# Computational binder design against an SPOR domain-containing protein from Kryptosalinivirus

Target, SPOR domain-containing protein, numbered sequentially: MAEYTREFETRTEYVVEFRIDPEGKWEKWLLGGYGSVDKAIELKNSIEEHHGHDVRVVEERISREVLID

Starting nanobody, numbered sequentially: EVQLQASGGGLVQAGGSLRLSCAASGRTSSLLVMAWFRQAPGKEREFVTAIDLKIGIPSYTDSVKGRFTISRDNAKNTVYLEMNSLKPEDTAVYYCATSTEPMSARRFLSKESGYWGQGTQVTVSS

Every structure and every change in binding reported here comes from a computational model that scores predicted interfaces; nothing has been measured.

## 1. L32->F

Round 1 tests the mutation L32->F in CDR1 of the nanobody, and it is predicted to be beneficial. In the starting design, L32 rests against H50 and H51 on a target helix. F32 keeps both histidines and also reaches W29, in a target loop, and I47, on the helix. Nearby, binder D52 gains contact with W29, while V33 loses its contact with L30. The larger aromatic ring probably suits this patch because it can cover more of the aromatic and hydrophobic surface. F32 is carried forward in the running best.

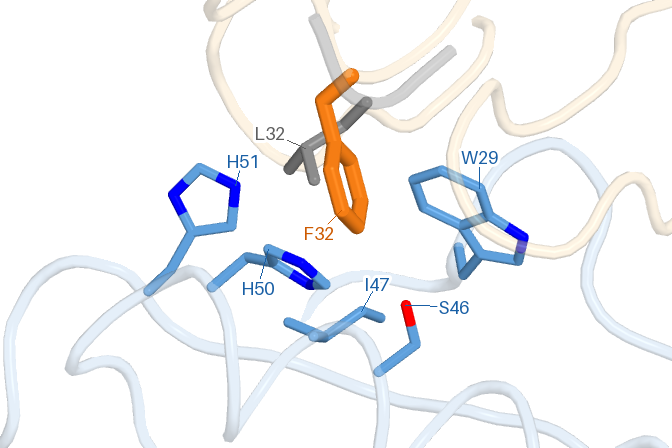
Close-up of L32->F, with the old side chain gray, the new one orange, and target residues W29, S46, I47, H50 and H51 blue. Throughout, dashed lines are the polar contacts of just the one model drawn; the text follows the consensus of the predictions, so the two can differ.

## 2. S59->K

Round 2 changes S59->K in CDR2, and the calculation finds it neutral. S59 touches only L30 of the target. K59 instead contacts L31 and Y34, and its side chain hydrogen-bonds to the backbone of G32 and G33, in the same target loop. Other contacts shift too: D52 gains a hydrogen bond to S46, but F47 leaves L31, and A105 loses its backbone-backbone hydrogen bond with L30. The lysine's new polar contacts may simply be offset by these losses. The running best keeps S59.

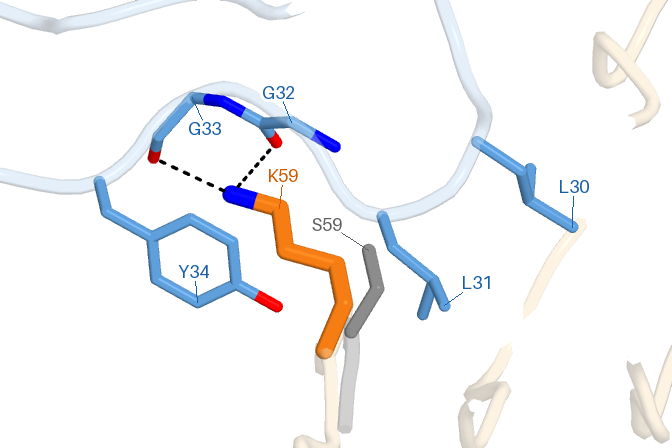
Close-up of S59->K, with the old side chain gray, the new one orange, and target residues L30, L31, G32, G33 and Y34 blue.

## 3. I57->Y/R107->Y

Round 3 combines I57->Y in CDR2 with R107->Y in CDR3, and the pair is predicted to be strongly deleterious. Before the change, I57 contacts Y34, K39 and L43, while R107 forms a salt bridge with target E27. The model cannot place either tyrosine reliably, so their new contacts remain unknown. Tyrosine carries no positive charge to pair with E27, which may account for part of the loss, but the two mutations are not separated here. The running best is unchanged.

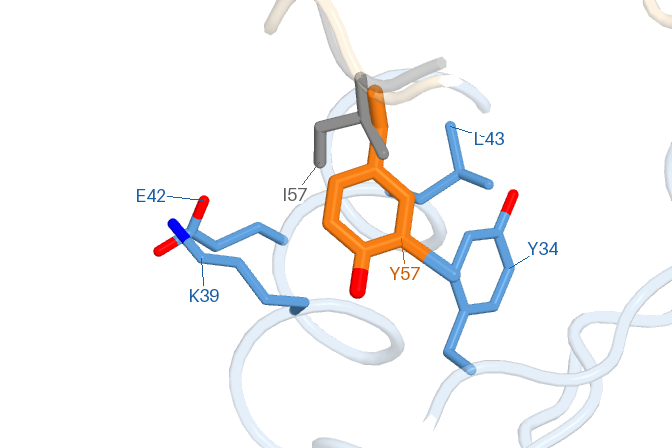
Close-up of I57->Y, with the old side chain gray, the new one orange, and target residues Y34, K39, E42 and L43 blue.

## 4. T100->R

Round 4 makes the mutation T100->R in CDR3, and computed binding stays about the same. The binder's backbone at position 100 hydrogen-bonds to H51 on the target helix, and it does so with either residue. No side-chain contact with the target is recorded for T100 or R100. That is the likely reason why a long, charged side chain makes so little difference. T100 stays in the running best.

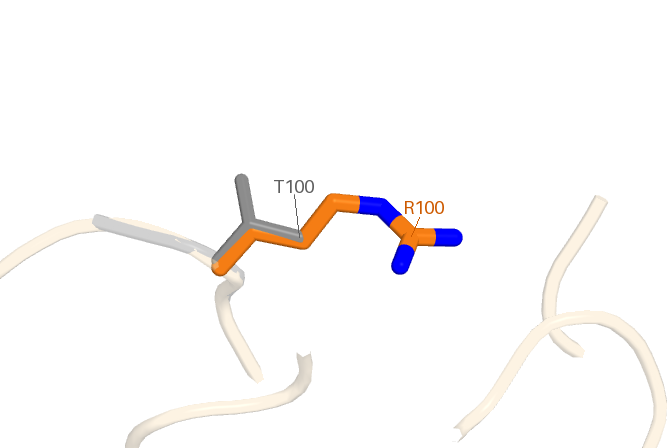
Close-up of T100->R, with the old side chain gray and the new one orange; no target residue is close enough to be drawn.

## 5. P58->Y/S59->V

Round 5 tests P58->Y/S59->V, two neighboring mutations in CDR2, and the calculation strongly disfavors them. The direct contacts hardly move: position 58 has only marginal contact with Y34 before and after, and V59 still touches L30, as S59 does. The recorded losses lie elsewhere, where D52 no longer meets W29 and A105 gives up its backbone-backbone hydrogen bond with L30. Bulkier side chains at 58 and 59 may disturb the neighboring loops, but neither can be blamed on its own. The running best keeps P58 and S59.

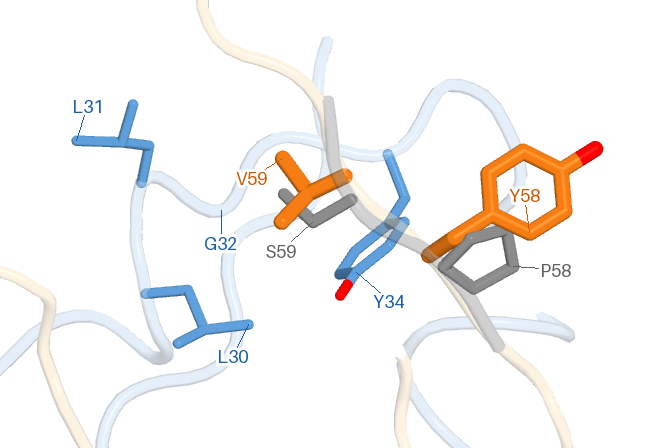
Close-up of P58->Y/S59->V, with the old side chains gray, the new ones orange, and target residues L30, L31, G32 and Y34 blue.

## 6. V33->Y

Round 6 places a tyrosine in CDR1 with V33->Y, and a large loss is predicted. V33 contacts W29, and Y33 touches both W29 and L30, so the residue itself gains a neighbor. Around it, however, D52 loses W29, S59 loses L30, and the backbone-backbone hydrogen bond between A105 and L30 disappears. A plausible reading is that the larger ring crowds a site already shared by several binder residues. V33 remains in the running best.

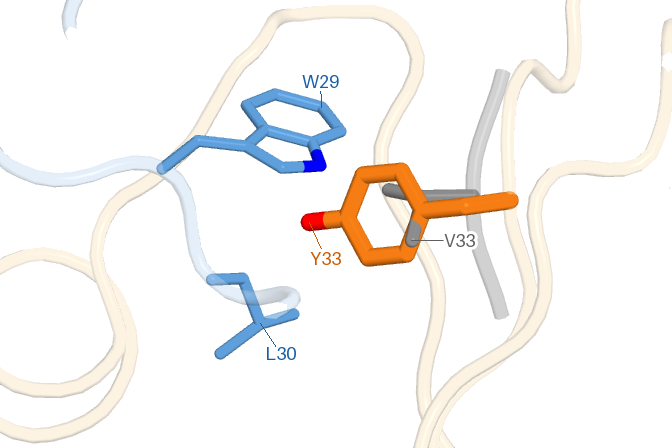
Close-up of V33->Y, with the old side chain gray, the new one orange, and target residues W29 and L30 blue.

## 7. I55->V

Round 7 trims a CDR2 side chain with I55->V, which is predicted to be neutral. I55 lies along the target helix, touching E42, L43 and S46, whereas the shorter V55 keeps only E42. Binder I57 gains a contact with E42 at the same time. Valine is still hydrophobic and only slightly smaller than isoleucine, which may be why the change is tolerated despite the lost contacts. With no predicted gain, I55 stays in the running best.

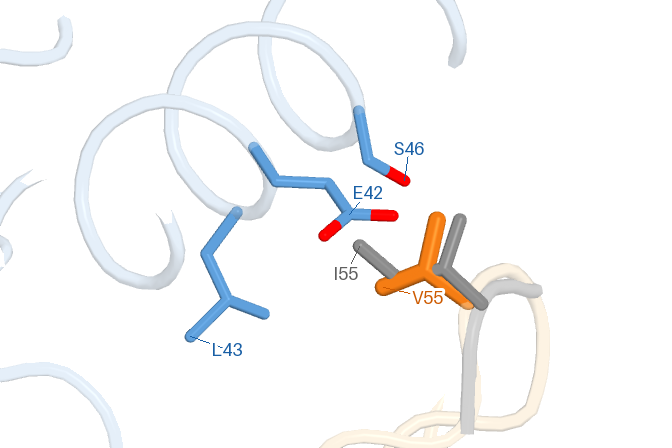
Close-up of I55->V, with the old side chain gray, the new one orange, and target residues E42, L43 and S46 blue.

## 8. D52->E/I57->L

Round 8 pairs two conservative CDR2 mutations, D52->E/I57->L, and computed binding goes up. D52 sits against W29 and L43; E52 keeps both and adds a hydrogen bond to S46 on the target helix. L57 holds on to Y34 and K39 but drops L43. Elsewhere, F32 exchanges H50 for S46, A105 gains L31, and S59 replaces its contact with L30 by a hydrogen bond to Y34. Glutamate's extra length, with the negative charge retained, may help it reach S46, although the round cannot divide the gain between the two mutations. Both enter the running best.

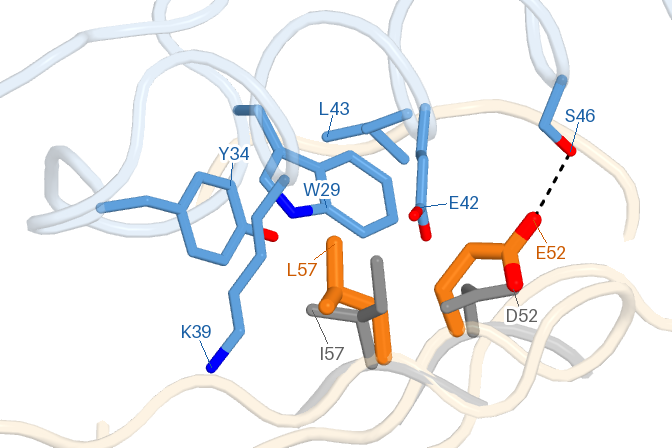
Close-up of D52->E/I57->L, with the old side chains gray, the new ones orange, and target residues W29, Y34, K39, E42, L43 and S46 blue.

## 9. A105->G

Round 9 removes a methyl group from CDR3 with A105->G, and the mutation is predicted to be deleterious. A105 does two things in the running best: its backbone hydrogen-bonds with the backbone of L30, and its side chain touches L31. G105 keeps the first and loses the second. The missing hydrophobic contact is the simplest explanation for the loss. A105 is retained.

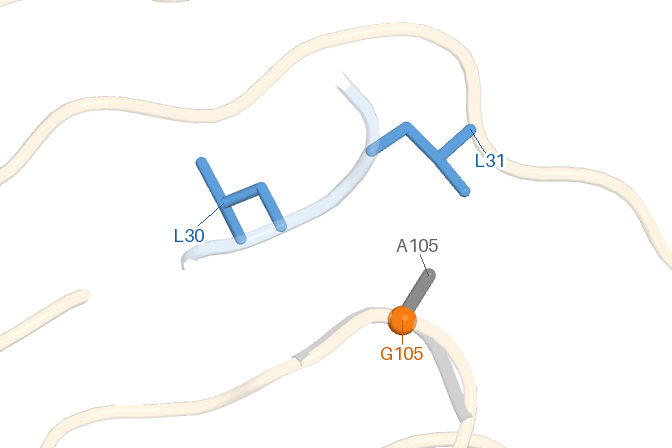
Close-up of A105->G, with the old side chain gray, the new one orange, and target residues L30 and L31 blue.

## 10. M103->G

Round 10 makes a similar cut two residues earlier in CDR3, M103->G, and computed binding drops sharply. The backbone-backbone hydrogen bond between position 103 and L30 survives, and no side-chain contact with the target is listed for M103. What disappears is the pair of contacts made by A105, its backbone hydrogen bond with L30 and its packing against L31. Glycine is the most flexible residue, so it may loosen the loop that holds A105 in position. The running best keeps M103.

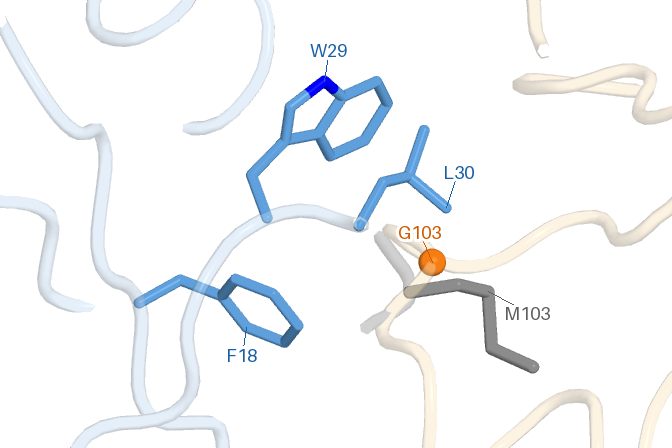
Close-up of M103->G, with the old side chain gray, the new one orange, and target residues F18, W29 and L30 blue.

## 11. T100->N/P102->V

Round 11 joins two CDR3 mutations, T100->N/P102->V, and the outcome is neutral. N100 loses the backbone hydrogen bond to H51 and is left with only slight contact there. V102 touches the same five target residues as P102: F18, W29, I47, H51 and H53. Between them, E101 gains contacts with I20 and H53 and a hydrogen bond to H51, while F32 loses S46. Valine, like proline, is compact and nonpolar, which fits the unchanged contacts at 102. Neither mutation is carried forward.

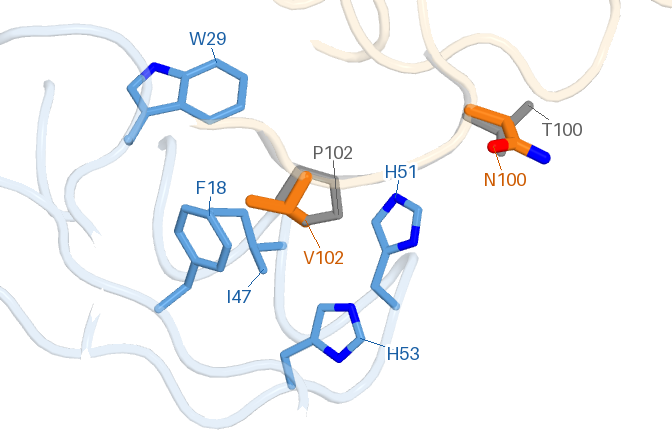
Close-up of T100->N/P102->V, with the old side chains gray, the new ones orange, and target residues F18, W29, I47, H51 and H53 blue.

## 12. F32->I/I55->P

Round 12 combines F32->I in CDR1 with I55->P in CDR2, and the calculation strongly disfavors the pair. In the running best, F32 contacts W29, S46, I47 and H51, and I55 contacts E42 and S46. Neither replacement has a reliable modelled position, so the new contacts cannot be described. Isoleucine lacks the aromatic ring of F32, and proline is a rigid substitute for I55; either could contribute, but the round does not separate them. F32 and I55 stay.

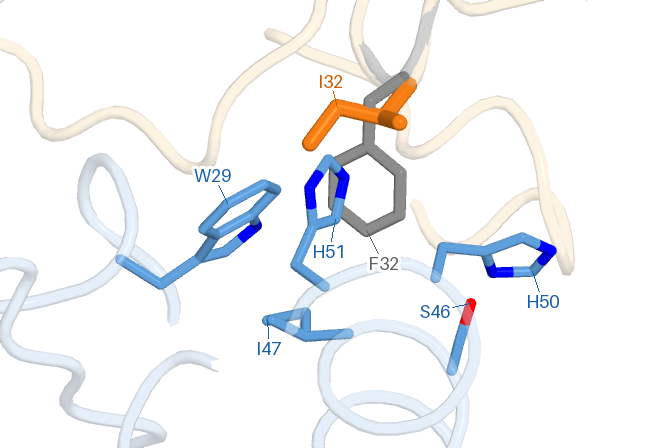
Close-up of F32->I, with the old side chain gray, the new one orange, and target residues W29, S46, I47, H50 and H51 blue.

## 13. A105->P

Round 13 returns to CDR3 with A105->P, for which a large loss is predicted. P105 touches both L30 and L31, yet the backbone-backbone hydrogen bond with L30 is gone. S59 also trades its hydrogen bond to Y34 for contact with L30, and I55 picks up L43. Proline's ring restricts the backbone and limits its hydrogen bonding, so the lost bond probably outweighs the added packing. A105 remains in the running best.

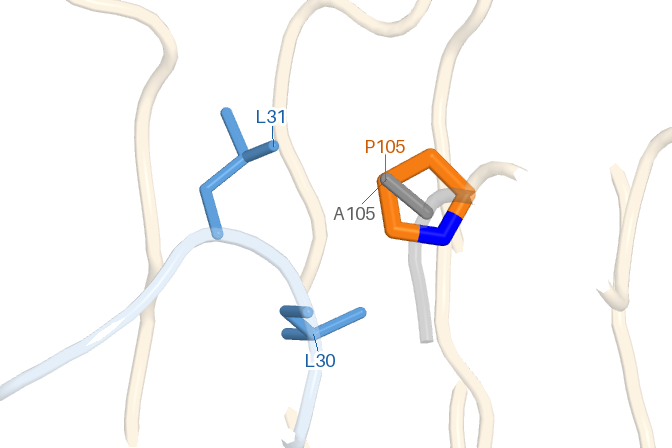
Close-up of A105->P, with the old side chain gray, the new one orange, and target residues L30 and L31 blue.

## 14. F32->L/A105->M

Round 14 tests F32->L/A105->M, one mutation in CDR1 and one in CDR3, and the pair is predicted to be deleterious. L32 keeps W29, I47 and H51 but loses S46. M105 contacts L30 and L31 without the backbone hydrogen bond to L30. The hydrogen bonds from S59 to Y34 and from E101 to H53 also vanish, although L57 and I55 gain L43 and P102 gains I20. Fewer polar contacts may explain the result, but the share of each mutation is unknown. The running best is unchanged.

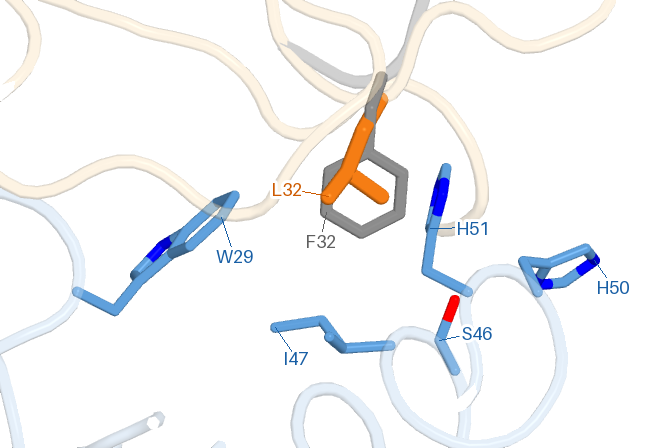
Close-up of F32->L, with the old side chain gray, the new one orange, and target residues W29, S46, I47, H50 and H51 blue.

## 15. I55->Y

Round 15 enlarges a CDR2 side chain with I55->Y, and computed binding goes down. Y55 still touches E42 and S46 and adds a hydrogen bond to E49, farther along the target helix. Its neighbor L57, however, leaves Y34 and K39 for E42 and L43. The bulkier tyrosine may displace L57 from its usual place, at a cost the new hydrogen bond does not repay. I55 stays.

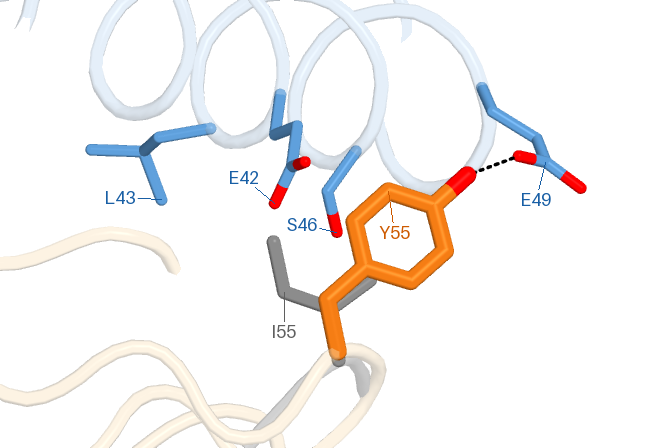
Close-up of I55->Y, with the old side chain gray, the new one orange, and target residues E42, L43, S46 and E49 blue.

## 16. S59->K

Round 16 repeats S59->K, now on a running best that carries E52 and L57, and this time it is predicted to be beneficial. S59 makes a single hydrogen bond to Y34. K59 contacts L30, G32, G33 and Y34, and its side chain hydrogen-bonds to the backbone of G33. A105 loses L31 but keeps its backbone hydrogen bond with L30, the one that broke when K59 was tried in round 2. That difference may be why lysine helps here and not before. K59 joins the running best.

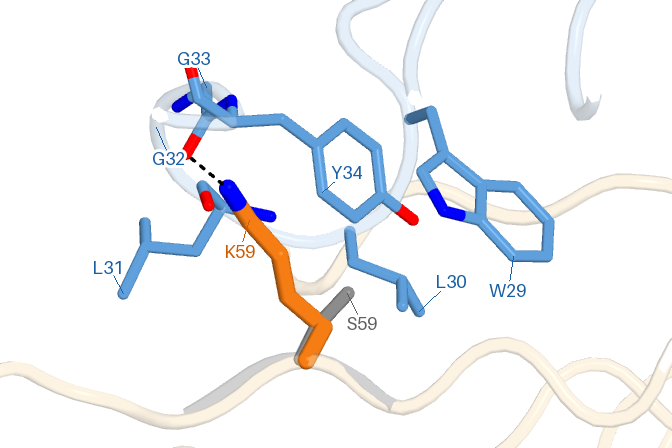
Close-up of S59->K, with the old side chain gray, the new one orange, and target residues W29, L30, L31, G32, G33 and Y34 blue.

## The best design overall

The best design carries L32->F/D52->E/I57->L/S59->K, and its computed binding is far better than that of the starting nanobody.

Best design: EVQLQASGGGLVQAGGSLRLSCAASGRTSSLFVMAWFRQAPGKEREFVTAIELKIGLPKYTDSVKGRFTISRDNAKNTVYLEMNSLKPEDTAVYYCATSTEPMSARRFLSKESGYWGQGTQVTVSS

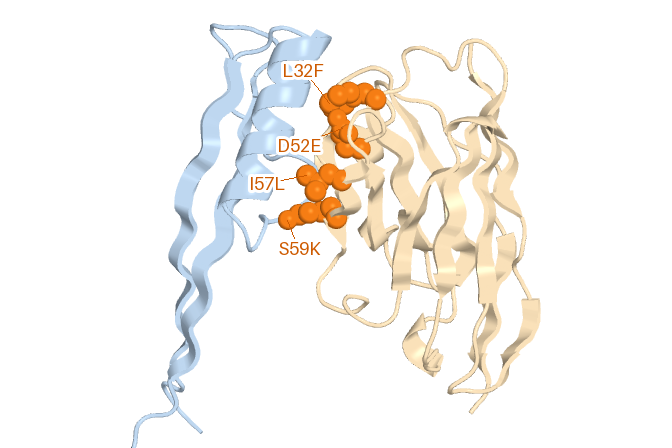
The whole complex, with the target pale blue, the binder pale orange, and the side chains that differ from the start shown as orange spheres.

## What this target wants from a binder

The predictions favor an aromatic residue at 32, where phenylalanine meets W29, I47 and H51; leucine is the weaker choice in round 1, and both later replacements of F32 fail, though each has a partner mutation. Next to it, V33 should stay small, since tyrosine is strongly disfavored.

In CDR2, position 55 suits a medium-sized hydrophobic side chain: isoleucine and valine score alike, and tyrosine is worse. Glutamate at 52 and leucine at 57 are favored as a pair, so their separate merits are open. Lysine at 59 suits the loop from L30 to Y34, but its benefit depends on the rest of the design.

In CDR3, the backbone pairing with L30 deserves protection. Alanine is the best residue tried at 105: glycine loses packing, and proline loses the hydrogen bond. Glycine at 103 should be avoided. Position 102 meets a largely hydrophobic and aromatic pocket with a compact nonpolar residue, and position 100 tolerates change. R107 pairs with E27, and keeping its positive charge is sensible, although its replacement was tested only alongside another mutation.

The broader lesson is to judge a mutation by its neighbors' contacts as well as its own. Several disfavored side chains gain a contact of their own while those around them lose theirs.